The target is the outer-membrane lipoprotein LolB from Pseudomonadota.

Target sequence: MIRTILGWALALAILSGCASAPQFPARPPAAQIEQFAFSGRIAVRQGEVRHNARVDWRHATGRDEILLTTPFGQGVAELTRDASGARLVLADQRRFVADDWSTLAQQVFGFPLPLGTSARWLLGDVADTEGWRVTIVERESAAVDALPTVFELERDDIAVRLKIDEWIEVK

Starting nanobody, numbered sequentially along its chain: EVQLVESGGGLVQPGGSLRLSCAASGGTSNFGARGWFRQAPGKEREFVAAIVRLLGTTAYADSVKGRFTISADNSKNTAYLQMNSLKPEDTAVYYCAKANDDDGIDWGQGTLVTVSS

None of these binders was made or tested, and every structure and binding effect is a prediction.

The first variant is L55P, in the binder's CDR2, where leucine rests against the target's L90 and F109 and makes a backbone hydrogen bond to R94. The edit is predicted to strengthen binding and becomes the running best. Proline keeps both hydrophobic contacts and loses the bond, while the binder's T57 gains hydrogen bonds to the target's D92. The ring may hold the loop in a favorable shape.

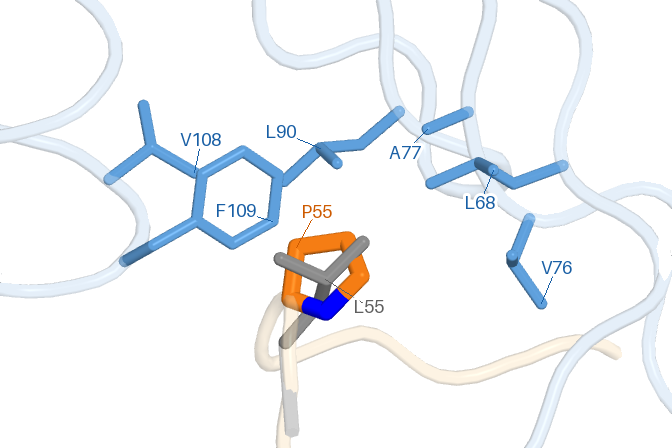
L55P beside the target's V76, L90 and F109, with the old side chain gray, the new one orange and target residues blue. Throughout, dashed lines are the polar contacts of just the one model drawn; the text counts only contacts that most of the models share.

G104I replaces a CDR3 glycine that grazes the target's P71. Predicted binding weakens sharply, so the edit is dropped. Isoleucine finds no lasting contact, and the binder's T57 loses part of its hold. The loop may need glycine's small size or backbone freedom.

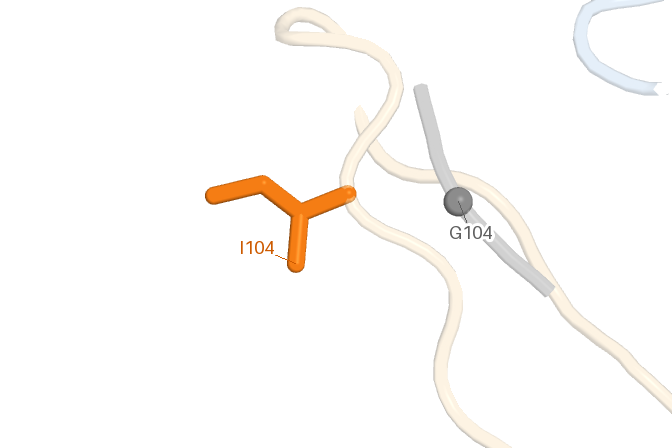
G104I, with no target residue near enough to draw.

Next comes N30K+A33V+G56D. In CDR1, N30 pairs backbones with the target's R50 and A33 touches its F72, while G56 in CDR2 makes a backbone hydrogen bond to R94. Together the edits are predicted to strengthen binding, giving a new running best. K30 adds a salt bridge and a backbone bond to the target's E48 and lies against V49. V33 reaches the target's T70, and D56 keeps the R94 bond. Pairing opposite charges plausibly helps, but no edit can be credited alone.

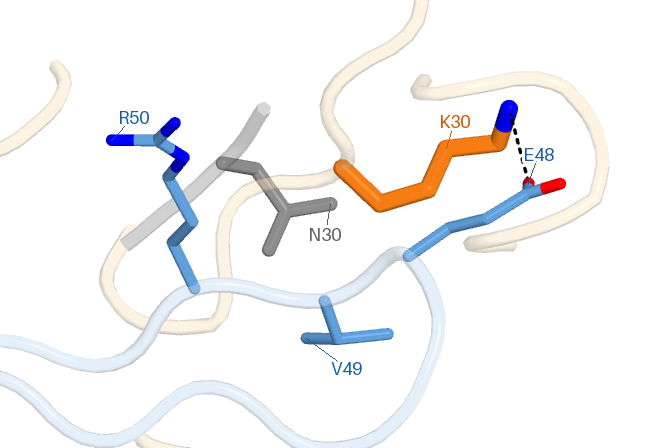
N30K with the target's E48, V49 and R50.

In T28S+A50S+D56I, the binder's T28 brushes the target's E48, A50 sits against F72, and D56 bonds to R94. The model predicts much weaker binding, and the variant is discarded. S50 and I56 keep those contacts, but the K30 salt bridge and a T57 bond to the target's D92 disappear. These indirect losses may matter, though their source is unclear.

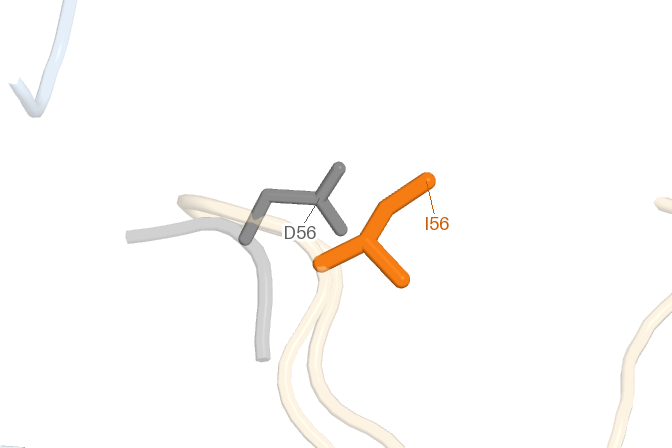
D56I, with no target residue close enough to show.

R34M+P55F+D56G alters an arginine at the edge of the target's F72, the proline now touching its V76, L90 and F109, and the aspartate bonded to R94. This set is predicted to weaken binding and is not kept. F55 reaches further, to the target's A77 and V108, but G56 has no stable contact, and the binder's L54 and T57 lose packing. The larger ring may displace its neighbors.

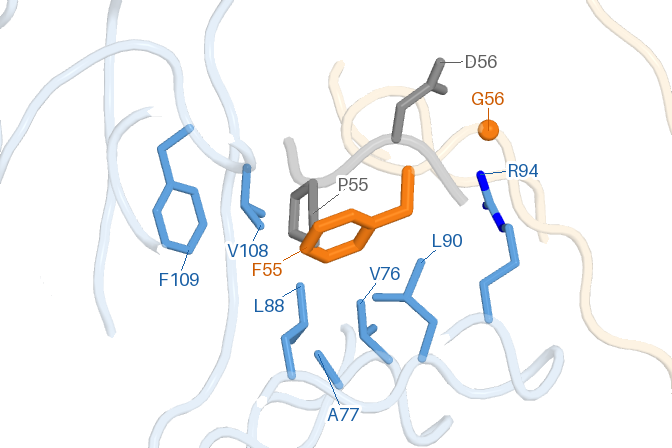
P55F and D56G near the target's V76, L90, R94 and F109.

P55L puts leucine back in place of the proline lying against the target's V76, L90 and F109. Binding is predicted to weaken, so proline stays. Leucine touches the same residues and restores the backbone bond to R94, while the binder's K30 loses its salt bridge. Loop shape seems to count for more than that extra bond.

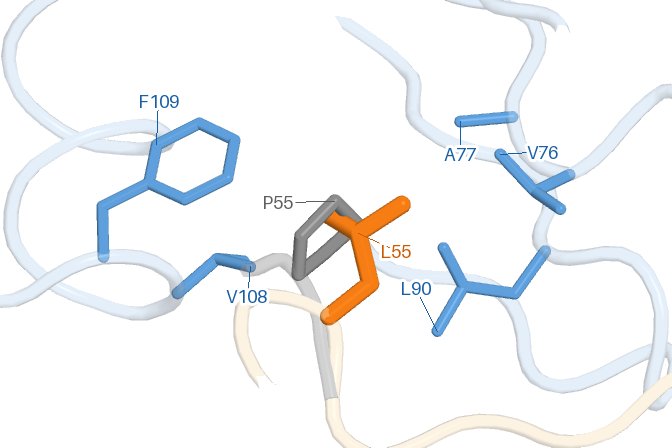
P55L among the target's V76, L90 and F109.

R53N changes a CDR2 arginine that only skims the target's H51. The prediction is weaker binding, and arginine is retained. Asparagine actually makes fuller contact with H51, so the contacts do not explain the result.

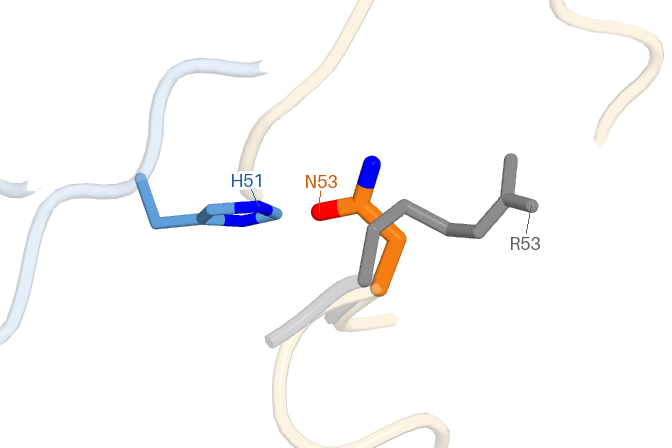
R53N next to the target's H51.

F31W+A99E+G104V spans CDR1 and CDR3. The binder's F31 lightly touches the target's V49 and R50, A99 rests on P71, and G104 grazes it. The combination is expected to weaken binding and is set aside. W31 settles against V49 and E99 hydrogen-bonds to the target's N52, but V104 makes no steady contact and the K30 salt bridge goes. Replacing the glycine is a suspect, given G104I.

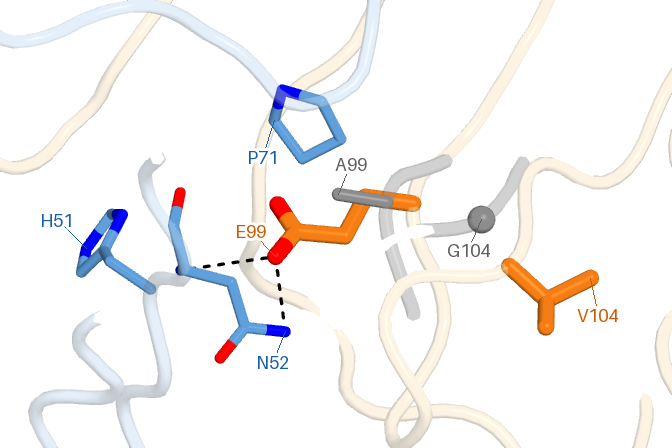
A99E and G104V with the target's H51, N52 and P71.

P55R swaps the proline on the target's V76, L90 and F109 for a long, charged residue. Predicted binding weakens, leaving the running best unchanged. Arginine keeps L90 but leaves V76 and F109 for the target's F96 and the backbone of Q107, and the binder's L54 loses V44 and H51. A charge probably suits this oily patch poorly.

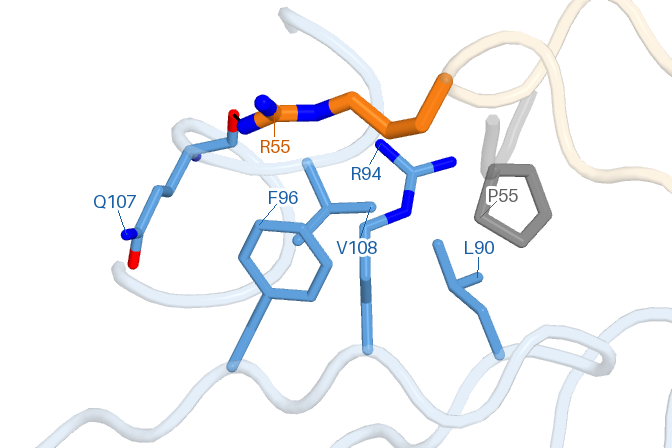
P55R near the target's L90, R94, F96 and Q107, with the old binder laid onto the new pose.

L54S shortens the CDR2 leucine nestled among the target's V44, H51 and F109. The edit is predicted to weaken binding greatly and is rejected. Serine still touches H51 and hydrogen-bonds to the backbone of F109, but the packing against V44 and F109 is gone. A polar bond apparently cannot replace that buried hydrophobic surface.

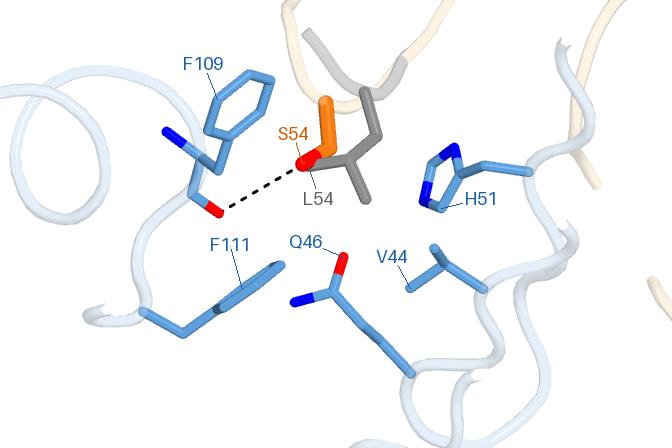
L54S with the target's V44, H51, F109 and F111.

P55M offers a flexible hydrophobic chain where proline meets the target's V76, L90 and F109. It is predicted to weaken binding, and proline remains. Methionine covers the same patch, yet the binder's L54 slips off the target's V44 and T57 off L90. This fits the idea that proline positions its neighbors.

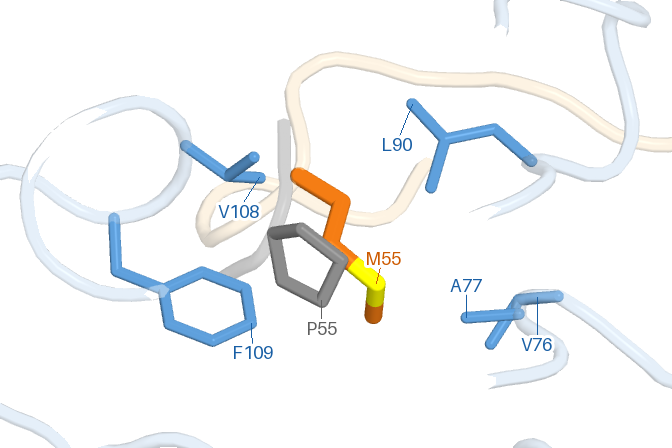
P55M beside the target's V76, L90 and F109.

A99P edits the CDR3 alanine resting on the target's P71. Predicted binding strengthens, and this variant becomes the running best. Proline keeps P71 and also reaches the target's N52, although the binder's V33 loses T70. The ring likely adds a close fit while stiffening the loop.

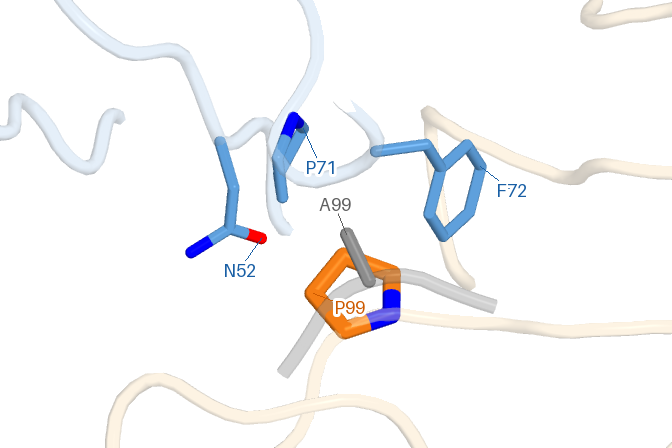
A99P with the target's N52, P71 and F72.

T58S removes a methyl group from a CDR2 residue on the fringe of the target's A91 and D92. Predicted binding is essentially unchanged, and the edit is not carried forward. Serine makes the same glancing contacts, suggesting the methyl contributes little.

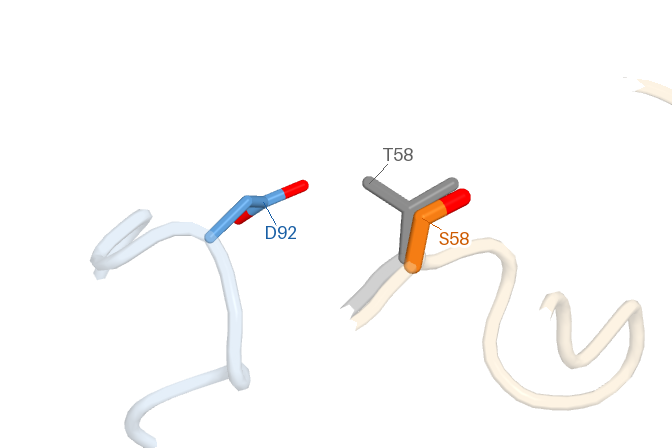
T58S near the target's D92.

K30I+A97I+D101Y replaces the lysine paired with the target's E48, a CDR3 alanine against F72, and a CDR3 aspartate that forms a salt bridge with R50. The variant is predicted to weaken binding severely and is abandoned. The model cannot place this binder reliably, so its contacts are unknown. Removing two charge pairs or crowding F72 could be responsible.

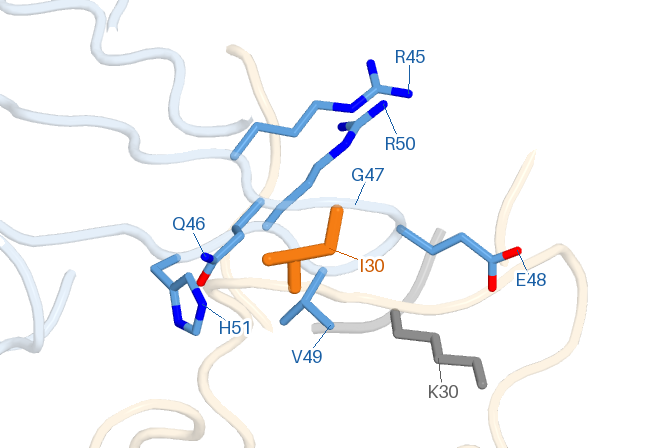
K30I near the target's E48, V49 and R50, with the variant laid onto the earlier design's pose.

P55S puts a small polar residue where proline touches the target's V76, L90 and F109. A large loss of binding is predicted, so the edit is dropped. The binder shifts, and serine retains only L90 from that patch while bonding to R94 through its backbone. It probably lacks both the hydrophobic surface and the rigidity of proline.

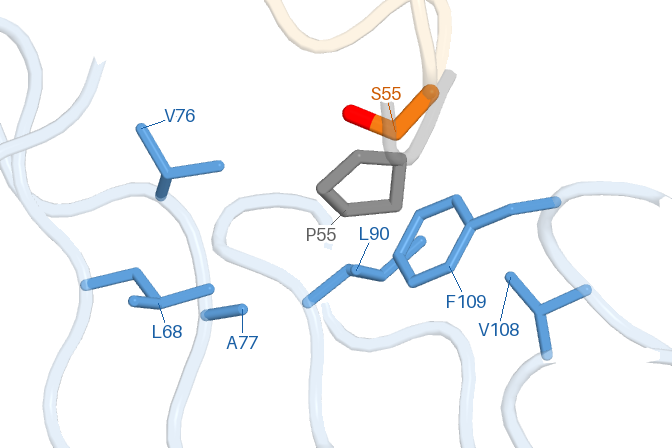
P55S with the target's V76, L90 and F109.

K30T+P55L+P99G changes the lysine bridging to the target's E48, the proline on V76, L90 and F109, and the proline on N52 and P71. Binding is predicted to weaken substantially, and the running best stands. T30 keeps its backbone bonds but loses the salt bridge and the target's V49, L55 holds the same patch, and G99 only brushes its neighbors. Lost packing and looser loops may both contribute.

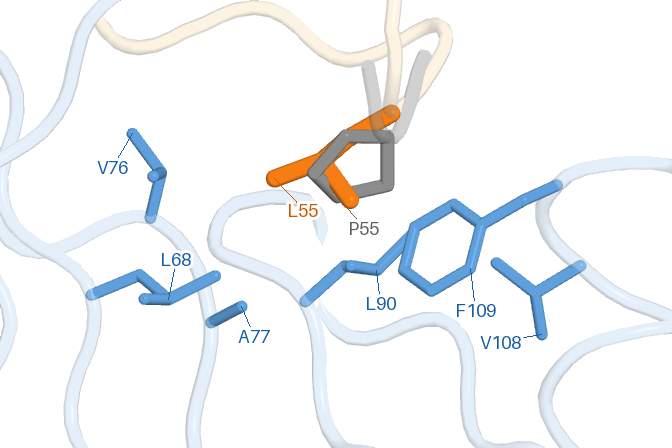
P55L alongside the target's V76, L90 and F109.

The best design overall carries N30K+A33V+L55P+G56D+A99P. It is predicted to bind far more strongly than the start, with a confidently modelled interface.

Final sequence: EVQLVESGGGLVQPGGSLRLSCAASGGTSKFGVRGWFRQAPGKEREFVAAIVRLPDTTAYADSVKGRFTISADNSKNTAYLQMNSLKPEDTAVYYCAKPNDDDGIDWGQGTLVTVSS

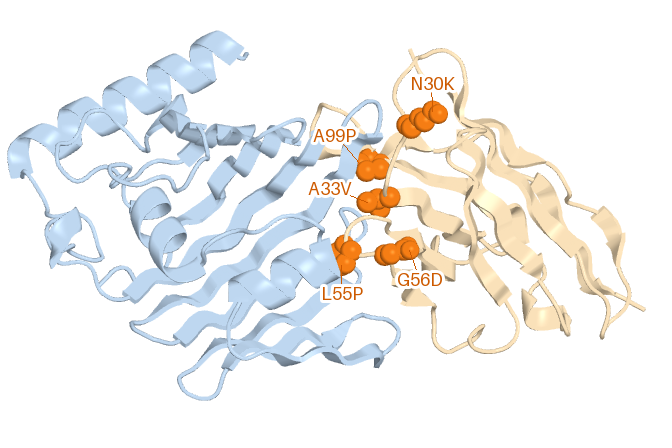
The final complex, with the target pale blue, the binder pale orange and side chains changed from the start as orange spheres.

The predictions favor a binder that covers LolB's hydrophobic patches with well-fitted side chains. In CDR2, that means leucine at 54 against the target's V44, H51, F109 and F111, and proline at 55 against V76, L90 and F109. The binder's T57 hydrogen-bonds to the target's D92, and D56 holds R94 through its backbone. The binder's V33, F37, A97 and I105 surround the target's F72, with proline at 99 fitting against N52 and P71.

Charged and backbone contacts complete the modelled interface. CDR1 pairs backbones with the target's E48 and R50, lysine at 30 meets E48, and the binder's D101 and D103 meet the target's R50 and R41, though none of these salt bridges was varied alone. The predictions argue against serine at 54, any of the tried replacements for proline at 55, asparagine at 53, and branched side chains in place of G104. A residue that gains contacts is not necessarily favored, especially when its neighbors lose theirs.